Side-chain choices in a minibinder for a NIPSNAP protein

The target was a NIPSNAP domain-containing protein from Alphaproteobacteria.

Target sequence: MIIDHRTYTVRHGHMKQYLEQFERVALPIQLRHLGKFIGSFVSDIGPQNQVVHIWAYDDITDRETRRANMAADPEWQAFLTLNAGSFVAQENKILKPTTFTKL

Starting binder: SKPLEEMNVDEFIAEAKELLEKLWAAVPGPNEKLAKQFGALLKAFVPVIKMASPAERVEIYEKFRDAAIALYRAAVQ

Backbone model:
Amino acid sequence: MIIDHRTYTVRHGHMKQYLEQFERVALPIQLRHLGKFIGSFVSDIGPQNQVVHIWAYDDITDRETRRANMAADPEWQAFLTLNAGSFVAQENKILKPTTFTKL
Amino acid sequence: SKPLEEMNVDEFIAEAKELLEKLWAAVPGPNEKLAKQFGALLKAFVPVIKMASPAERVEIYEKFRDAAIALYRAAVQ
Repeated sequence: MIIDHRTYTVRHGHMKQYLEQFERVALPIQLRHLGKFIGSFVSDIGPQNQVVHIWAYDDITDRETRRANMAADPEWQAFLTLNAGSFVAQENKILKPTTFTKL
Repeated sequence: SKPLEEMNVDEFIAEAKELLEKLWAAVPGPNEKLAKQFGALLKAFVPVIKMASPAERVEIYEKFRDAAIALYRAAVQ
């Protein structure tokens, strides 16, 4: 099992709109294609305008296959087109769960 | 006719549908791929424009229009 920890910095003043559009449009598409949704979290204290989306997969091949399938989905391509410019930065980390983590 | 800056959400949705209908009428035959692409683009546009601030609606519509035209051009090439 691997964890894809994704941090997006959203354009200042746009977080509410992004979260509503993500929940209504993006998340249903991602749930069809990606692995296990762990959660999404907004920065409260610390770096501002950040949202973290966390997904689990069986392994790196599983992640690559599922993300390629999503990238080929016209519904995902449409969302990416309409959402373009919402992020000013993004980063991700691929993590391994500890032996005491329960998911 | 009406400037984009003066349109409300319902007018933007009507404009988006009219654009797709006009482009579709110019497609020379059956095209399942383009039909899926147009359907997906409109399906995403409706909730996105409804949730957009008034200041952002013009830009979102322009992205929709440019994408629809690009998909059409690629399909009839």

All structures and outcomes here are model predictions, and none was tested in the lab.

In round 1, the binder's Ala44Leu variant was compared with the starting design, the first reference, and its predicted binding was judged far worse. In helix 2, alanine had rested on the target's Ala78, whereas leucine reached Val25, Phe79 and Leu82. Backbone hydrogen bonds to the target's Gln17 and Gln21 disappeared, suggesting that the extra bulk disturbed the fit despite its hydrophobic surroundings.

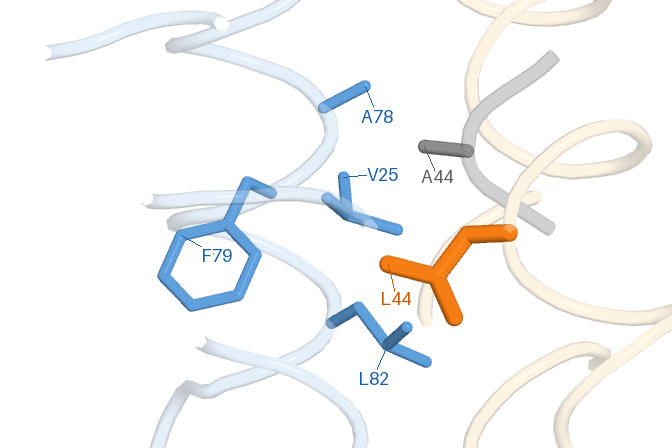
Ala44Leu, with the old side chain in gray, the new one in orange and target residues Val25, Ala78, Phe79 and Leu82 in blue. The close-ups each come from a single predicted structure, whose polar contacts are dashed; some don't hold up in repeat predictions, and the text doesn't count them.

In round 2, Ser53Asn was expected to strengthen the complex. This loop residue kept its backbone hydrogen bond to the target's Gln17 and now also packed against it, probably because asparagine reaches farther while remaining polar. The variant became the reference.

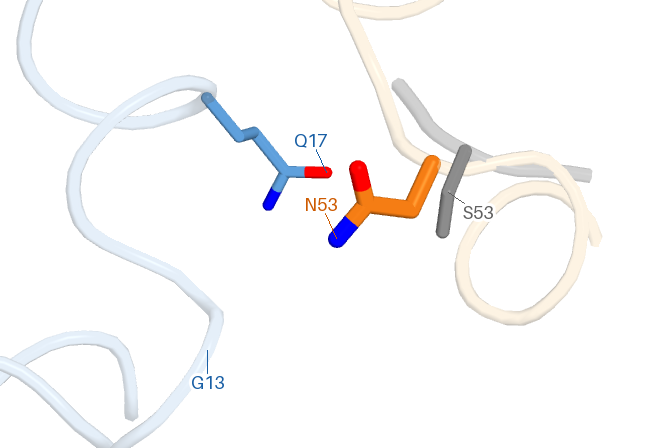
Ser53Asn beside the target's Gly13 and Gln17.

Owing to Ala40Leu in round 3, the modelled complex weakened sharply. The helix 2 alanine had sat against the target's Pro74 and Glu75. The leucine variant could not be placed reliably, so crowding at that spot was only a guess.

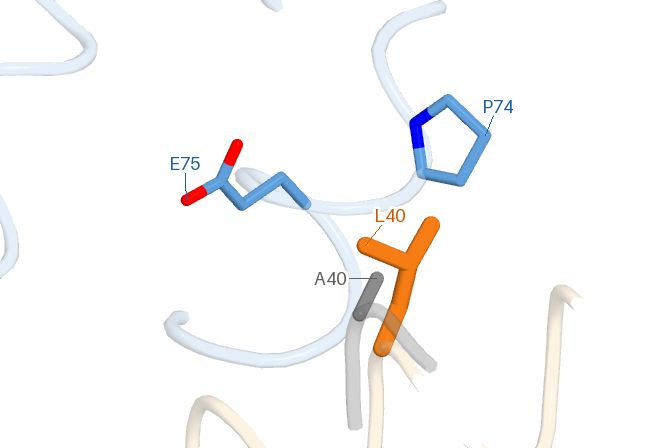
Ala40Leu with the target's Pro74 and Glu75.

Under Lys43Glu and Ile60Tyr in round 4, predicted affinity fell steeply. Lys43 in helix 2 had formed a salt bridge with the target's Glu75, while glutamate only grazed Val25. In helix 3, position 60 went from brushing the target's Leu82 to packing on Gln17, and the binder shifted. Reversing a well-paired charge was a plausible cause, but the mutations were not separated.

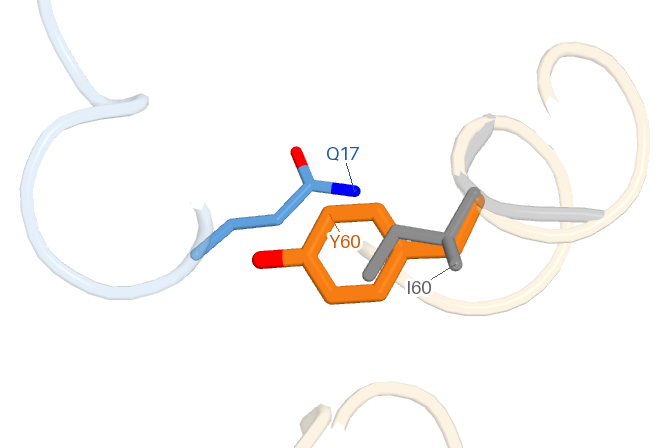
Ile60Tyr near the target's Gln17, with the old binder laid onto the new pose.

In round 5, the interaction between the target and the Glu56Phe and Lys63Glu variant was predicted to suffer badly. Both sites lay in helix 3. Phenylalanine leaned on the target's His14 as glutamate had. Lys63 had packed on the target's Leu82 and hydrogen-bonded to the Ala84 backbone, whereas Glu63 scarcely reached Thr81. Glutamate cannot replace lysine as a hydrogen-bond donor, which may have contributed.

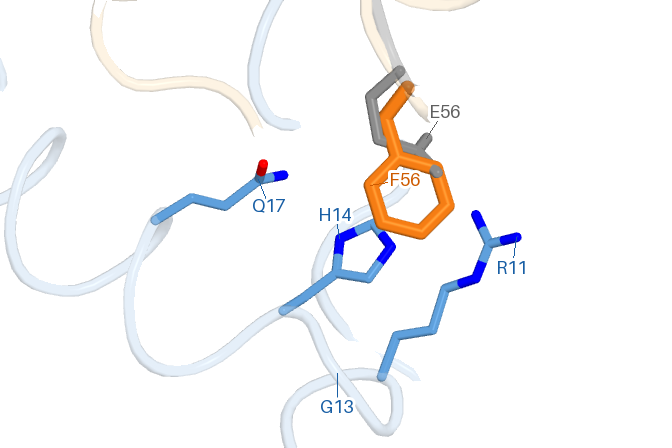
Glu56Phe among the target's Arg11, Gly13, His14 and Gln17.

Round 6 set Phe45Tyr against the reference, and its computed binding was far worse. The helix 2 phenylalanine had lain against the target's Leu82, but tyrosine held no stable contact, and the backbone hydrogen bond from binder Val48 to target Gln21 was lost. The added hydroxyl perhaps fitted poorly in a nonpolar spot.

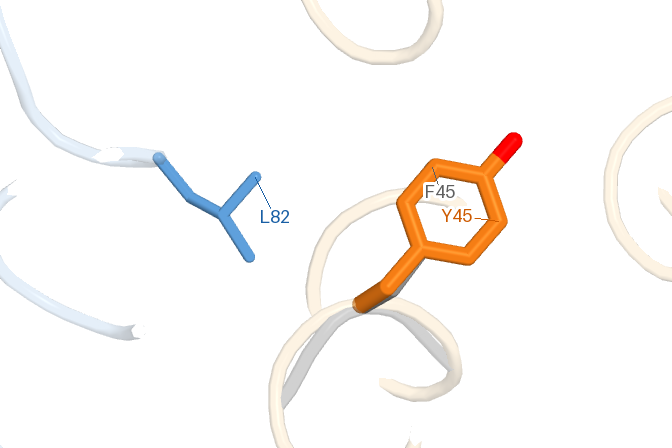
Phe45Tyr and the target's Leu82.

Phe64Ile, in round 7, was expected to weaken the complex greatly. This helix 3 phenylalanine had only skimmed the target's Leu82; isoleucine made no lasting contact, and the binder took a different pose. So small a contact could not explain the loss, though the ring may have supported the binder's own fold.

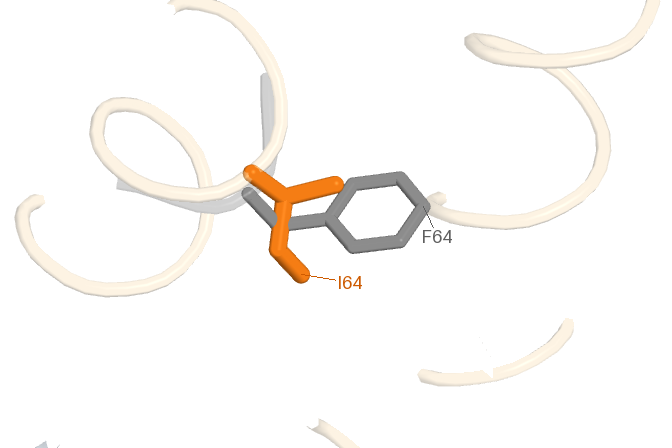
Phe64Ile, with the old binder laid onto the new pose and no target residue close enough to draw.

With Met51Asn in round 8, the predicted complex became much weaker. Methionine in helix 2 had stretched across the target's Glu20, Gln21 and Arg24, polar residues whose carbon stems offer a packing surface. Short, polar asparagine presumably covered it poorly, but no dependable pose emerged to show this.

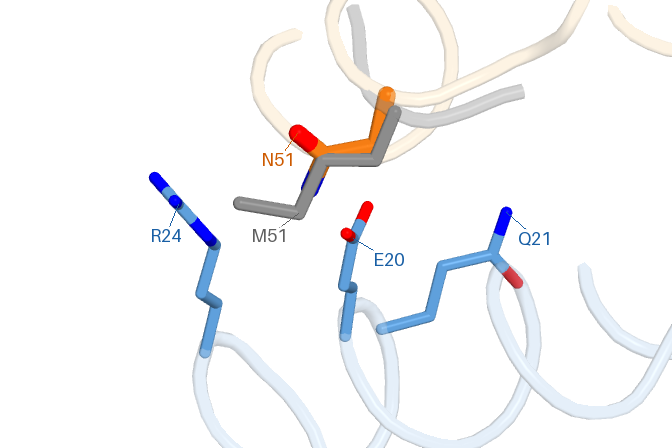
Met51Asn facing the target's Glu20, Gln21 and Arg24.

Under Met51Asp in round 9, computed affinity again dropped a long way. Aspartate replaced methionine's packing with a salt bridge to the target's Arg24, but also sat near the like charge of Glu20. The binder shifted and its Lys43 lost the bridge to target Glu75. Both substitutions pointed to a need for a long nonpolar side chain at position 51.

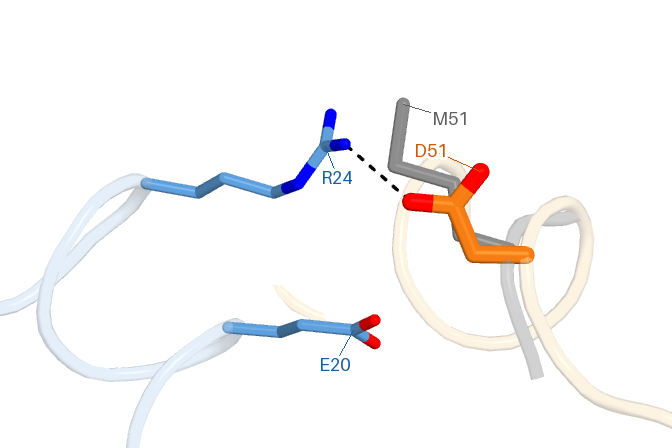
Met51Asp with the target's Glu20 and Arg24, the old binder superimposed on the new pose.

In round 10, the interaction with the Glu56Asp variant was predicted to benefit. Glutamate had packed on the target's His14, while the shorter aspartate only brushed Arg11, His14 and Gln17. Binder Glu59 gained a salt bridge to target Arg11, so the benefit may have been indirect, although that bridge had also appeared in round 5. Asp56 joined Asn53 in the reference.

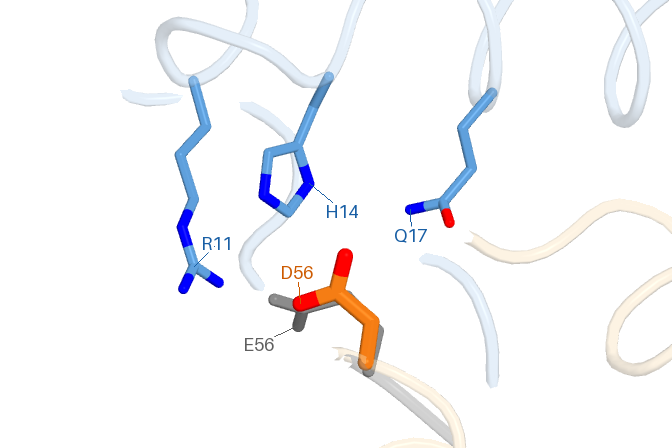
Glu56Asp near the target's Arg11, His14 and Gln17.

Round 11 compared Ala44Val plus Val48Leu with that reference, and predicted binding was about equivalent. In helix 2, Val44 kept the target's Ala78 and added Val25, Glu75, Phe79 and Leu82. Leu48 kept the target's Gln21 and Leu82 and added Val25 and Phe79. The wider contact brought no clear gain, and the reference stayed.

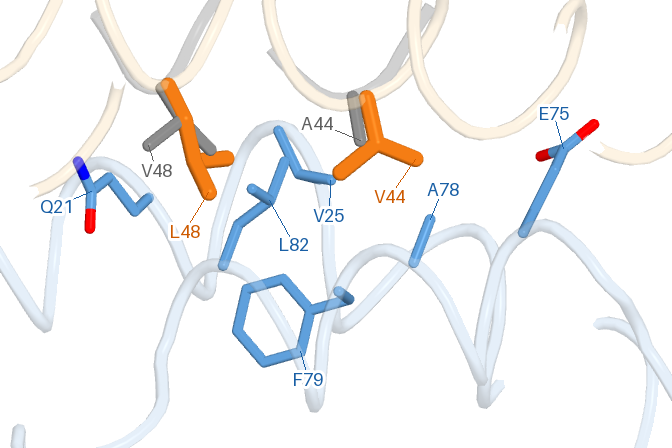
Ala44Val and Val48Leu with the target's Gln21, Val25, Glu75, Ala78, Phe79 and Leu82.

In round 12, Gln37Asn with Phe45Asn was expected to weaken the complex severely. In helix 2, position 37 went from grazing the target's Pro74 to hydrogen-bonding with Glu75. Position 45 traded packing on the target's Leu82 for a hydrogen bond to Gln21, and the binder moved. As in round 6, removing Phe45 may have been costly, though here it was not changed alone.

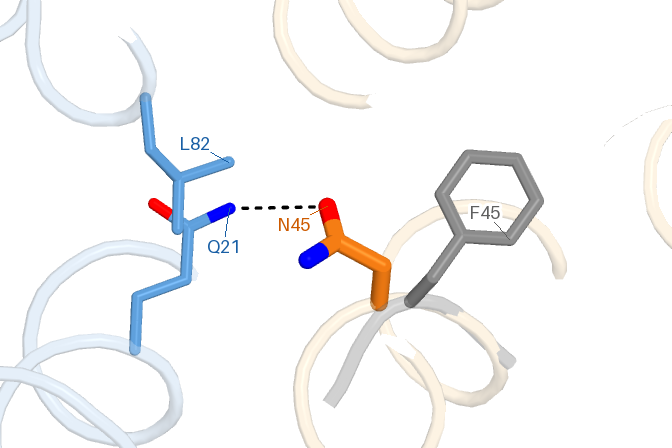
Phe45Asn with the target's Gln21 and Leu82, the old binder overlaid on the new pose.

Owing to Val48Leu and Lys63Ala in round 13, the modelled complex weakened greatly. Leu48 broadened its contacts as in round 11. Ala63 only brushed the target's Thr81 and Leu82, losing lysine's packing and its hydrogen bond to the Ala84 backbone. Since Leu48 had been tolerated alongside Val44, the missing lysine was the likelier cause.

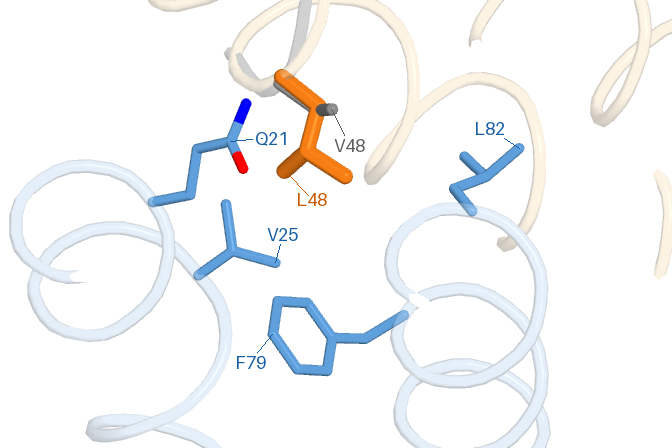
Val48Leu among the target's Gln21, Val25, Phe79 and Leu82.

Under Val48Met and Ile60Leu in round 14, predicted affinity moved upward. Met48 retained valine's contacts with the target's Gln21 and Leu82 and also reached Phe79. Leu60 packed on the target's Leu82, which isoleucine had hardly touched. Binder Leu41 joined in there, while Ala44 and Phe45 loosened their contacts. The pair plausibly fitted this hydrophobic patch better, and both entered the reference.

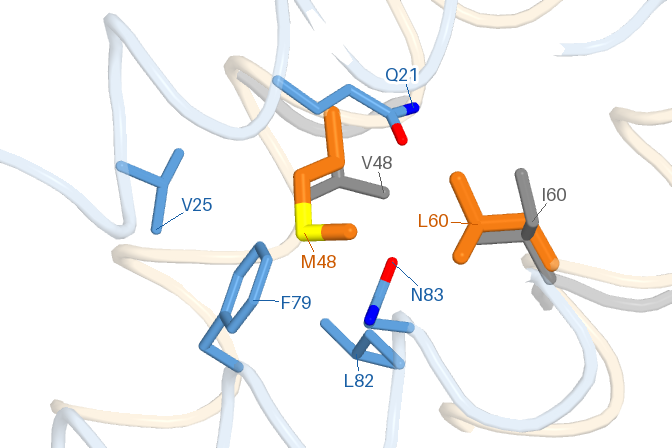
Val48Met and Ile60Leu with the target's Gln21, Val25, Phe79, Leu82 and Asn83.

In round 15, the modelled interaction with the Leu60Tyr and Ala67Val variant was essentially unaffected. Tyr60 still packed on the target's Leu82 and added hydrogen bonds to Gln17 and Gln21. Farther along helix 3, Val67 settled on the target's Thr81, which alanine had only grazed. The cost of stripping water from polar groups may have offset the new contacts. Neither mutation was kept.

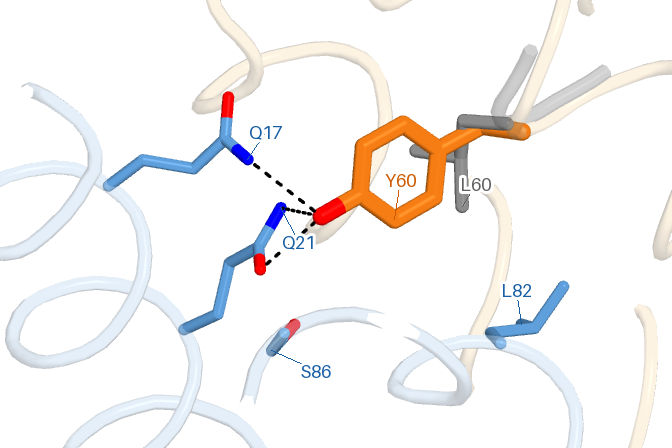
Leu60Tyr with the target's Gln17, Gln21, Leu82 and Ser86.

Round 16 tried Ala44Phe with Asn53Ser, and computed binding was judged far worse. Alanine had lightly touched the target's Val25, Ala78, Phe79 and Leu82; phenylalanine pressed on Val25, Ile29 and Glu75. Ser53 lost asparagine's packing on the target's Gln17 and its hydrogen bond to the Gly13 backbone. Rounds 1 and 2 suggested that both mutations could have hurt.

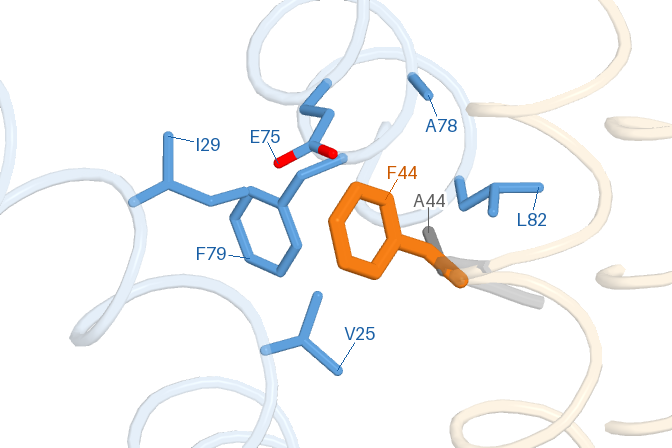
Ala44Phe among the target's Val25, Ile29, Glu75, Ala78, Phe79 and Leu82.

In round 17, Ala40Leu with Asn53His was expected to weaken the complex. Leu40 met the target's Pro74 and Glu75 as alanine had, but binder Lys43 stopped packing on Glu75. His53 preserved the contacts with the target's Gln17 but lost the hydrogen bond to Gly13. Either mutation could have been responsible, and both were dropped.

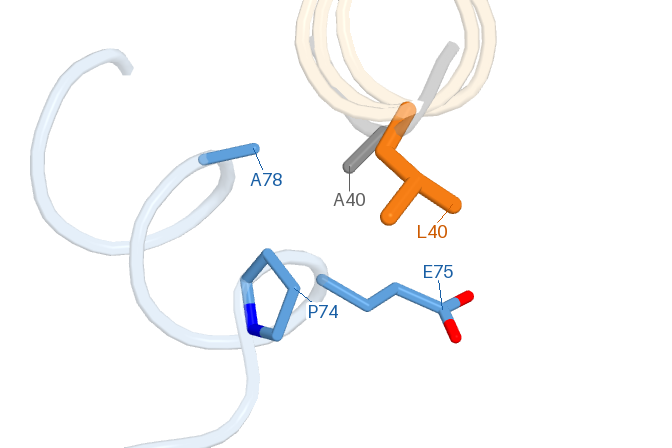
Ala40Leu beside the target's Pro74, Glu75 and Ala78.

The best design was the round 14 reference, carrying Val48Met, Ser53Asn, Glu56Asp and Ile60Leu. Its predicted binding was far better than that of the start, and its interface was modelled with confidence.

Final binder: SKPLEEMNVDEFIAEAKELLEKLWAAVPGPNEKLAKQFGALLKAFVPMIKMANPADRVELYEKFRDAAIALYRAAVQ

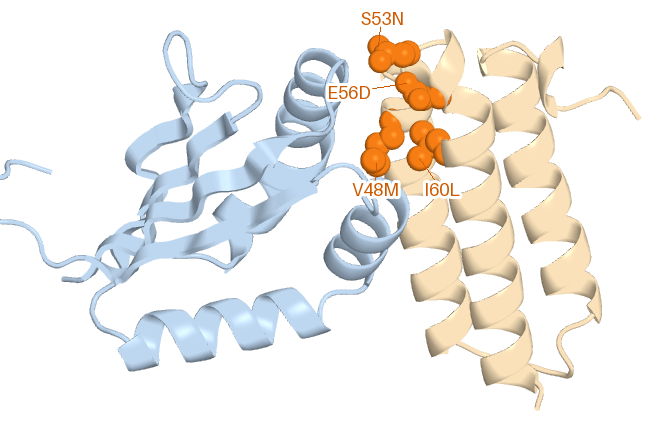
The final complex, with the target pale blue, the binder pale orange and side chains that differ from the start as orange spheres.

Against this target, the predictions favored a hydrophobic center, with binder Leu41, Met48 and Leu60 gathered around the target's Leu82 and Met48 extending to Phe79. Alongside it, binder Pro47 and Met51 covered the target helix from Glu20 to Val25. The preferred polar partners were binder Lys43 for target Glu75, Glu59 for target Arg11, Lys63 for the target backbone at Leu82 and Ala84, and Asn53 for target Gly13 and Gln17. A short aspartate was favored at binder position 56.

The predictions also favored keeping binder positions 40 and 44 small, with valine tolerated at 44 alongside Leu48, and retaining Phe45 and Phe64 despite their limited target contact. They argued against short polar residues at 51 and, on the evidence of paired mutations, against replacing Lys43 or Lys63. Extra contacts alone were a poor guide, especially when they came with a shifted pose or the loss of existing hydrogen bonds.